Shaping a nanobody against a Bacillales hydrolase

The surface that this nanobody covers lies near the C-terminus of a hydrolase from Bacillales. It is a helical patch of aromatic, aliphatic and charged side chains, together with the loop that ends the chain.

Target sequence: MKEISAGGVVYRRNGDALELLMIEDRYSKWTLAKGKKEPGETDEETALREIEEETGVRGRIIAKLETVHYRYFHPKHGDVDKEVHYYLVEARSDDVTPQLSEITKAVWLPVNKAWQLQKEEGYDNNRSVIWKALNRLGVQPS

Starting binder sequence: DVQLVESGGGLVQPGGSLRLSCAASESNFSKIDMAWYRQGPGEQRELVAVIDNNGRTFYADSVKGRFTISRDNAKNMVYLLMSNLRPEDTAVYYCNRFFKAPWGQGTQVTVSS

Folding the sequences together gives this model.
Amino acid sequence: MKEISAGGVVYRRNGDALELLMIEDRYSKWTLAKGKKEPGETDEETALREIEEETGVRGRIIAKLETVHYRYFHPKHGDVDKEVHYYLVEARSDDVTPQLSEITKAVWLPVNKAWQLQKEEGYDNNRSVIWKALNRLGVQPS
Amino acid sequence: DVQLVESGGGLVQPGGSLRLSCAASESNFSKIDMAWYRQGPGEQRELVAVIDNNGRTFYADSVKGRFTISRDNAKNMVYLLMSNLRPEDTAVYYCNRFFKAPWGQGTQVTVSS
Repeated sequence: MKEISAGGVVYRRNGDALELLMIEDRYSKWTLAKGKKEPGETDEETALREIEEETGVRGRIIAKLETVHYRYFHPKHGDVDKEVHYYLVEARSDDVTPQLSEITKAVWLPVNKAWQLQKEEGYDNNRSVIWKALNRLGVQPS
Repeated sequence: DVQLVESGGGLVQPGGSLRLSCAASESNFSKIDMAWYRQGPGEQRELVAVIDNNGRTFYADSVKGRFTISRDNAKNMVYLLMSNLRPEDTAVYYCNRFFKAPWGQGTQVTVSS
């Protein structure tokens, strides 16, 4: 069985600060907003819809970052080949309203704190995605 | 107060190799993510490579497969091995802790025939 999801690294500029939107899932892991593609959607439409559903943040696609592949076992569906299409997304709204049925927190973090939080409390397959976002954004040390 | 001393730059022909070194006066060096940056003529400084405190490495697409970042925590050193150099790799190269200031003087790499 093949499963397609999309999501992204959402960023904003708050004065001189560059911030990333990070979510905490129900397993206390820090991750990126994503969700399953619906019939008739593009991957980009899925990413923007899922970001808004999970966090309340509306966004605009800037670039494709990475497609992450992995396998897992589902008790009902058996072996699942999962792919997640990750995009760099510019925030078009600031207010965060976490979807508590799916996640526990959604917060804006300075890029250095997001990088460290993902390293310490995130999933390994998100590390390269966040790296590509930071590289694409041309992050300058202050 | 952190001091960063980059060295190993020079003039090299296209296709050549150089190894850059960075000495860091950082008391918690083994727990700090380190990076190499570069700044070409008239350009902004850009990230080239990162090595985290666990030794995982990340590279800009423009250098992936040609450059190798490494570290020696016993000596507080970071290295950048550059292979198959191209004229567009010409820049001043800087090392630093990831997302931190201040900057060292850098080391000039010039790739020219």

Every structure and binding outcome here is computed, and none is measured at the bench. Residues are numbered sequentially along each chain, without an antibody numbering scheme. Each mutant changes the binder and is compared with the template, the best design so far.

1. Binder Tyr59, in CDR2, has a backbone hydrogen bond with target Trp131. Might Tyr59Ile be expected to bind more poorly? No, predicted binding is similar, and the template stays. Ile59 only grazes Trp131, which suggests that the bond contributes little.

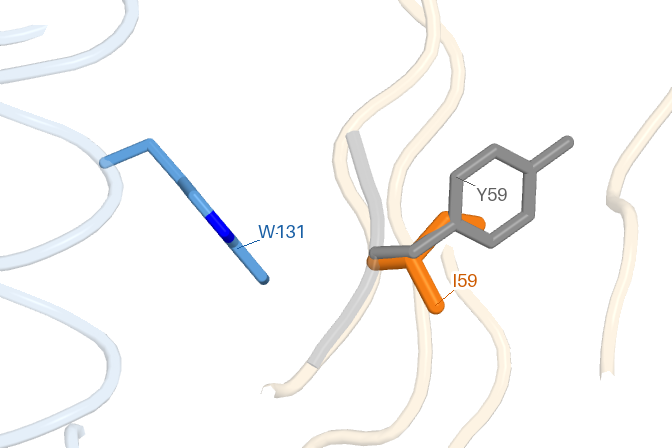
Tyr59Ile beside target Trp131, with the old side chain gray, the new one orange and the target blue. Only one of the repeated predictions is pictured each time, with dashes for its possible hydrogen bonds; a bond that most other predictions lack is treated as absent in the text.

2. In CDR2, Asn53 hydrogen-bonds to target Lys119, while Lys100 in CDR3 brushes target Pro141. Does Asn53Asp/Lys100Val weaken or strengthen binding? It greatly strengthens predicted binding, and this mutant becomes the template. Asp53 forms a salt bridge with Lys119, Val100 stays peripheral, and binder Ala101 and Pro102 replace Trp103 against Pro141. The new charge pair is a plausible cause, but the two changes cannot be credited separately.

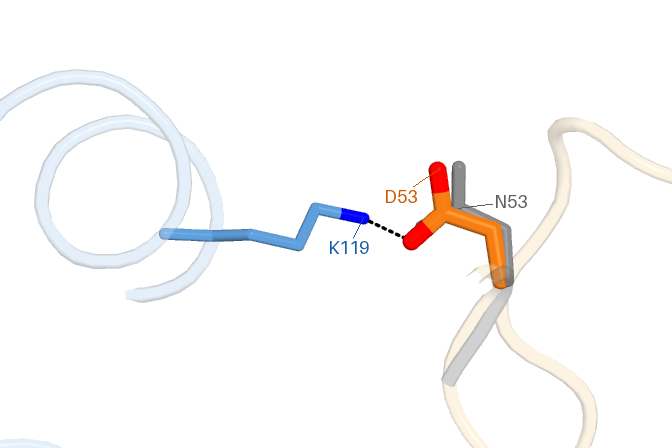
Asn53Asp beside target Lys119.

3. Phe58 in CDR2 rests against target Trp115, Arg127 and Trp131. Does binding rise after Phe58Tyr? No, it is predicted to fall. Tyr58 keeps those neighbours and hydrogen-bonds to Arg127, while binder Arg56 gains a salt bridge with target Asp124. These added contacts do not explain the decline.

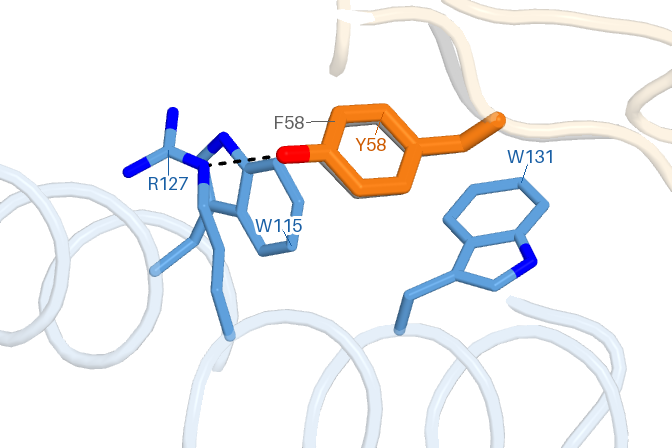
Phe58Tyr among target Trp115, Arg127 and Trp131.

4. Asp33 in CDR1 hydrogen-bonds to target Trp115 and pairs with Lys119, while Phe98 in CDR3 lies against target Trp115 and Leu134. Should Asp33Asn/Phe98Leu bind worse than the template? Yes, it is expected to bind far worse. The mutant cannot be reliably placed on the target. Losing the charge, the aromatic ring or both may be responsible.

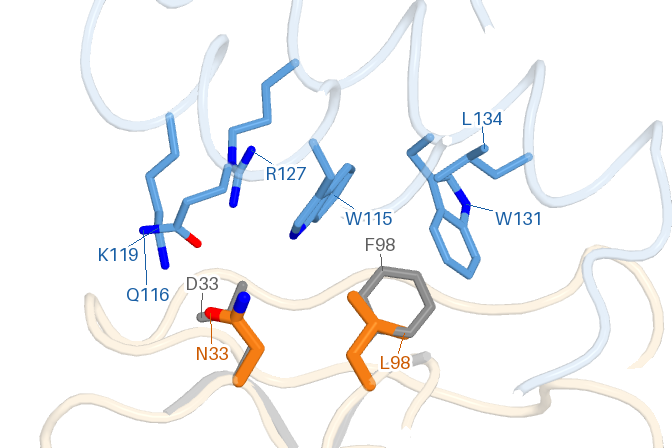
Asp33Asn/Phe98Leu laid onto the template's pose, near target Trp115, Lys119 and Leu134.

5. Is Asp33Glu, which lengthens the acid touching target Trp115 and Lys119, deleterious? Yes, it is predicted to be severely so. Glu33 keeps both partners and also pairs with target Arg127, but binder Asp52 loses its own bridge to that arginine, and CDR3 loses some contacts with the target's tail. The longer acid may compete with Asp52 and shift the binder.

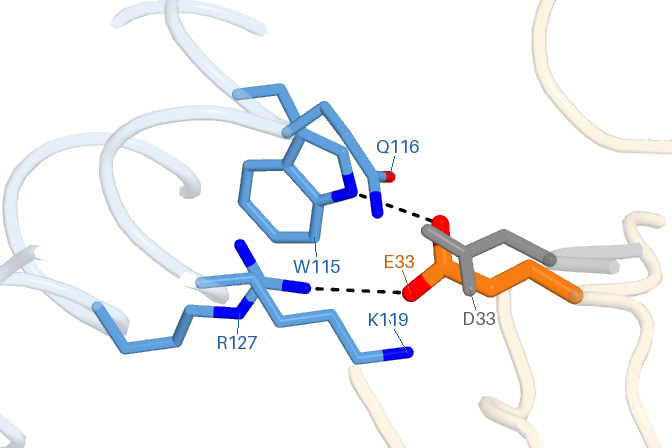
Asp33Glu with target Trp115, Lys119 and Arg127.

6. Ala101 in CDR3 nestles against target Pro141 and Ser142. What does Ala101Gly do to complex formation? Complex formation is predicted to be disfavoured. Gly101 hardly reaches either residue, and binder Pro102 leaves Pro141, although binder Tyr37, Asn96 and Trp103 gain contacts along the tail. The missing methyl group or a more flexible loop could account for the cost.

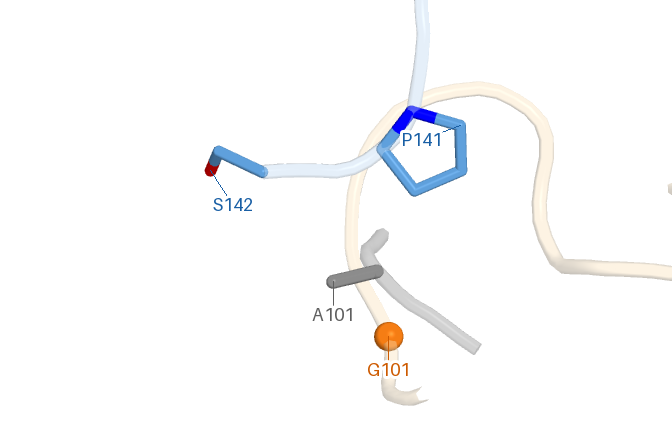
Ala101Gly beside target Pro141 and Ser142.

7. Binder Phe98 leans on target Trp115 and Leu134. Might Phe98Tyr be expected to bind more poorly? Yes, much poorer binding is expected. No dependable bound arrangement emerges, so any reason is tentative: the added hydroxyl may be hard to accommodate between nonpolar side chains.

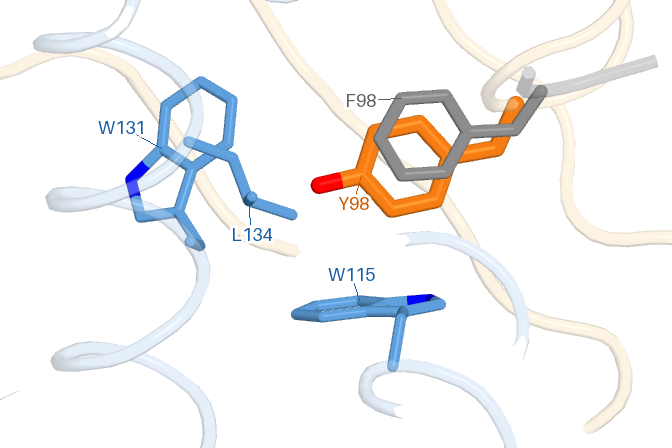
Phe98Tyr with target Trp115, Trp131 and Leu134.

8. Phe99 in CDR3 touches target Val111, Asn112, Trp115, Leu134 and Val139, and its backbone hydrogen-bonds to that of target Ser142. Does Phe99Ile weaken or strengthen binding? It sharply weakens predicted binding. Ile99 loses Leu134 and the Ser142 bond, and the packing around target Pro141 rearranges. A shorter, branched side chain probably fills this site less well than a flat ring.

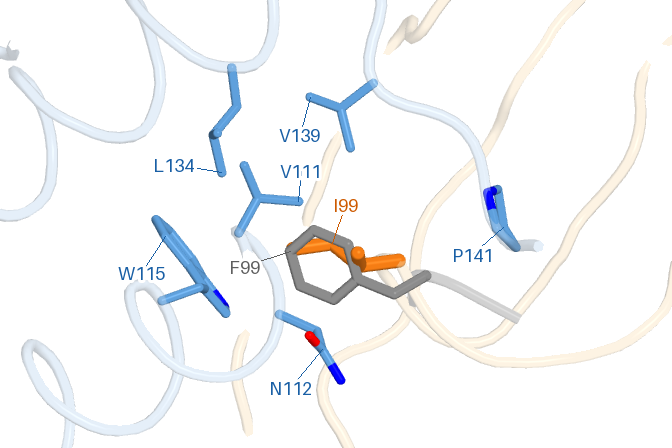
Phe99Ile among target Val111, Asn112, Trp115, Leu134 and Val139.

9. Phe99His puts a different ring in that same, largely nonpolar site on the target. Does binding rise? No, it is predicted to fall steeply. The binder's position becomes uncertain. A ring alone seems insufficient, perhaps because histidine is smaller and more polar than phenylalanine.

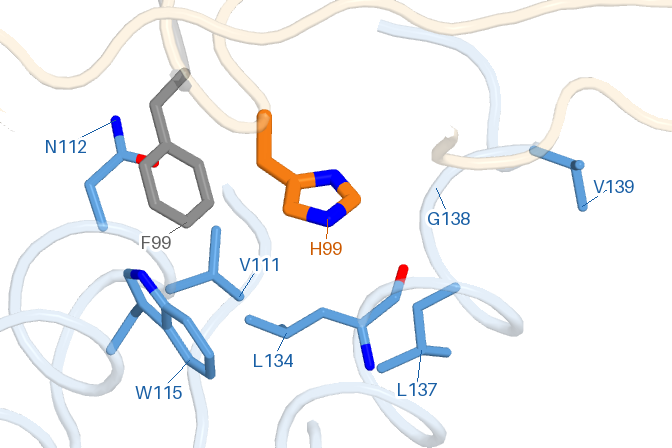
Phe99His near target Val111, Trp115, Leu134 and Val139.

10. Should Phe99Glu, which replaces the ring beside target Val111, Trp115 and Leu134 with an acid, bind worse than the template? Yes, far worse binding is predicted. There is no trustworthy complex to inspect, but stripping water from a carboxylate to bury it among such neighbours is likely to be costly.

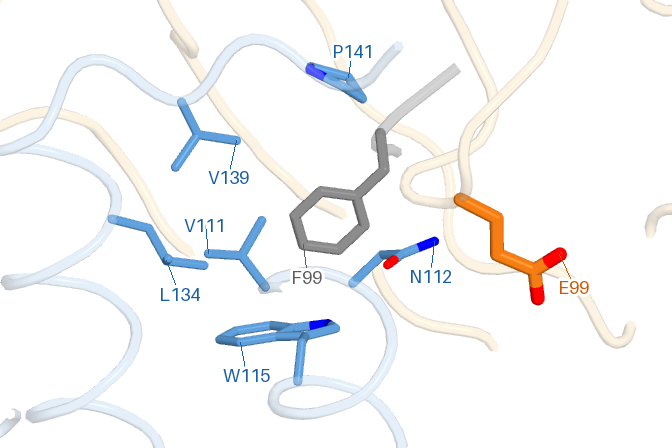
Phe99Glu near target Val111, Asn112, Trp115 and Leu134.

11. Asp52 in CDR2 forms a salt bridge with target Arg127. Is Asp52Glu deleterious? Yes, modelled binding is weaker. The bridge survives and new contacts appear elsewhere, but binder Phe99 loses its bond to target Ser142, and binder Ala101 and Pro102 come off target Pro141. The extra methylene may preserve the charge pair only by nudging the binder aside.

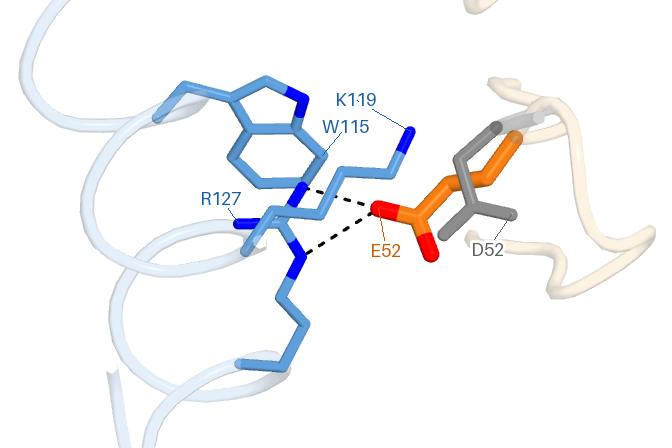
Asp52Glu with target Trp115, Lys119 and Arg127.

12. Asn96, at the base of CDR3, has no consistent contact with the target. What does Asn96Ile do to complex formation? Complex formation is predicted to be favoured, and this mutant becomes the template. Ile96 settles against target Pro141. Binder Tyr37, Leu47 and Ala101 gain hydrogen bonds involving backbone with target Val139, Asn135 and Ser142 respectively, while some CDR3 packing on Val139 and Pro141 is lost. A nonpolar side chain probably suits the proline ring better than an amide does.

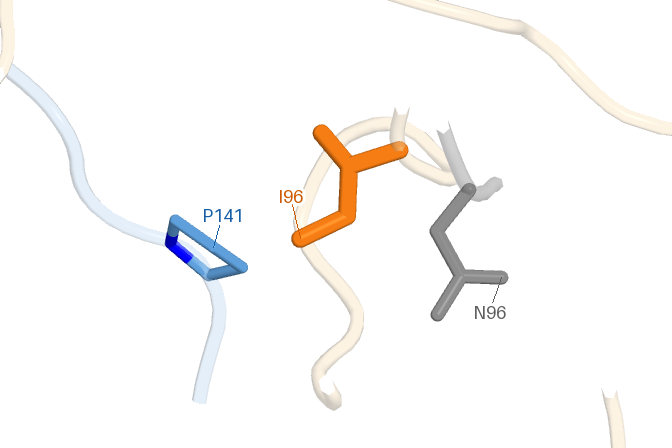
Asn96Ile beside target Pro141.

13. In CDR2, Val50 touches target Trp131 and Asp53 pairs with target Lys119. Might Val50Leu/Asp53Asn be expected to bind more poorly? Yes, much poorer binding is expected. Leu50 additionally reaches target Trp115, Asn53 offers Lys119 only a hydrogen bond, and CDR3 loses its backbone bonds to target Ser142. Added bulk, lost charge or both could be at fault.

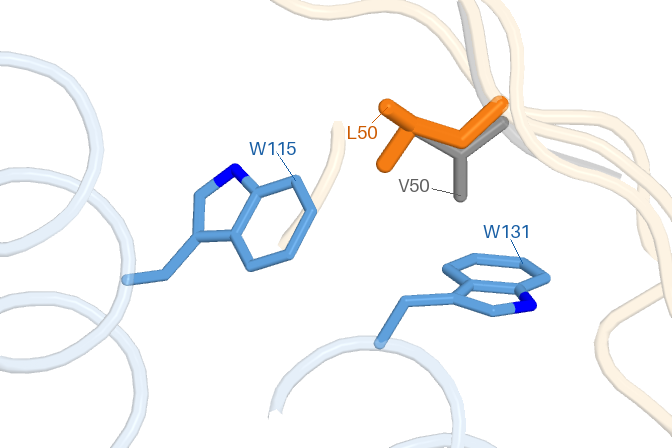
Val50Leu with target Trp115 and Trp131.

14. Binder Asp33 engages target Trp115 and Lys119, and binder Phe99 sits among target Val111, Asn112, Trp115 and Leu134. Does Asp33Val/Phe99Leu weaken or strengthen binding? It is predicted to weaken it greatly. The mutant finds no convincing placement. Removing a salt bridge and a well-fitted ring could each hurt, though their shares are unknown.

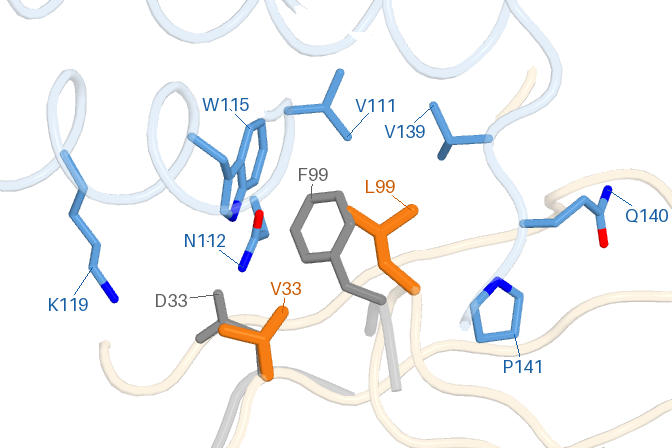
Asp33Val/Phe99Leu laid onto the template's pose, near target Val111, Asn112, Trp115 and Lys119.

15. Does binding rise after Asp52Trp, which trades the acid paired with target Arg127 for a large aromatic side chain? No, predicted binding drops sharply. The bound geometry is too uncertain to read, but tryptophan cannot make the salt bridge and may also crowd the site.

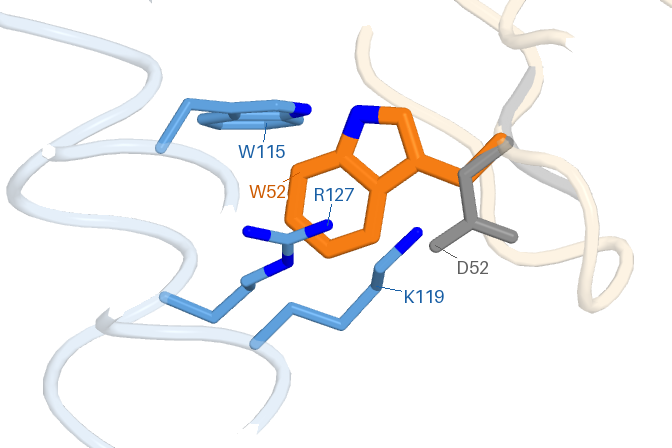
Asp52Trp laid onto the template's pose, near target Trp115, Lys119 and Arg127.

16. Should Asp52Gly, which removes the side chain facing target Arg127 altogether, bind worse than the template? Yes, it is predicted to bind far worse. Again no reliable complex results. Since glutamate costs less here than either tryptophan or glycine, the negative charge appears to matter most.

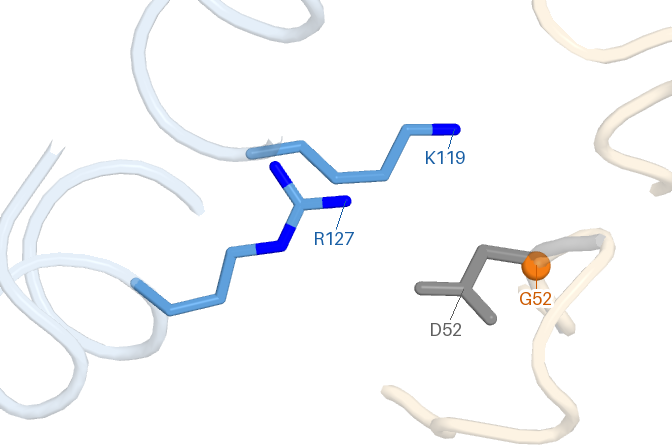
Asp52Gly laid onto the template's pose, near target Lys119 and Arg127.

The best design overall is mutant 12, which carries Asn53Asp/Asn96Ile/Lys100Val. It is predicted to bind far better than the starting nanobody, and its interface is modelled with confidence.

Final binder sequence: DVQLVESGGGLVQPGGSLRLSCAASESNFSKIDMAWYRQGPGEQRELVAVIDDNGRTFYADSVKGRFTISRDNAKNMVYLLMSNLRPEDTAVYYCIRFFVAPWGQGTQVTVSS

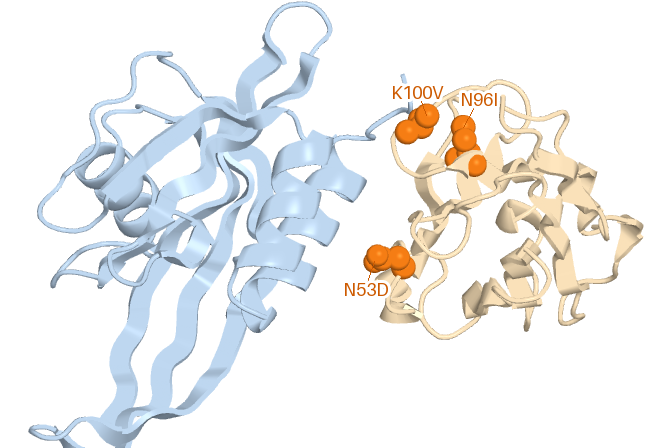
The final complex, with the target pale blue, the binder pale orange and the side chains that differ from the start as orange spheres.

What, then, does this target want from a binder? The predictions favour short acids facing its basic residues: binder Asp33 and probably Asp53 at target Lys119, and binder Asp52 at target Arg127. Around target Trp115 they favour phenylalanine at binder positions 58, 98 and 99. Along the target's tail they favour binder Ile96 against Pro141, and alanine over glycine at binder position 101, beside Ser142. Binder position 59 tolerates isoleucine.

They disfavour lengthening the acids at 33 and 52, removing the charge at 52, adding a hydroxyl at 58 or 98, and every replacement tried at 99. Extra contacts alone are a poor guide, since several mutants gain them and are still predicted to bind more weakly.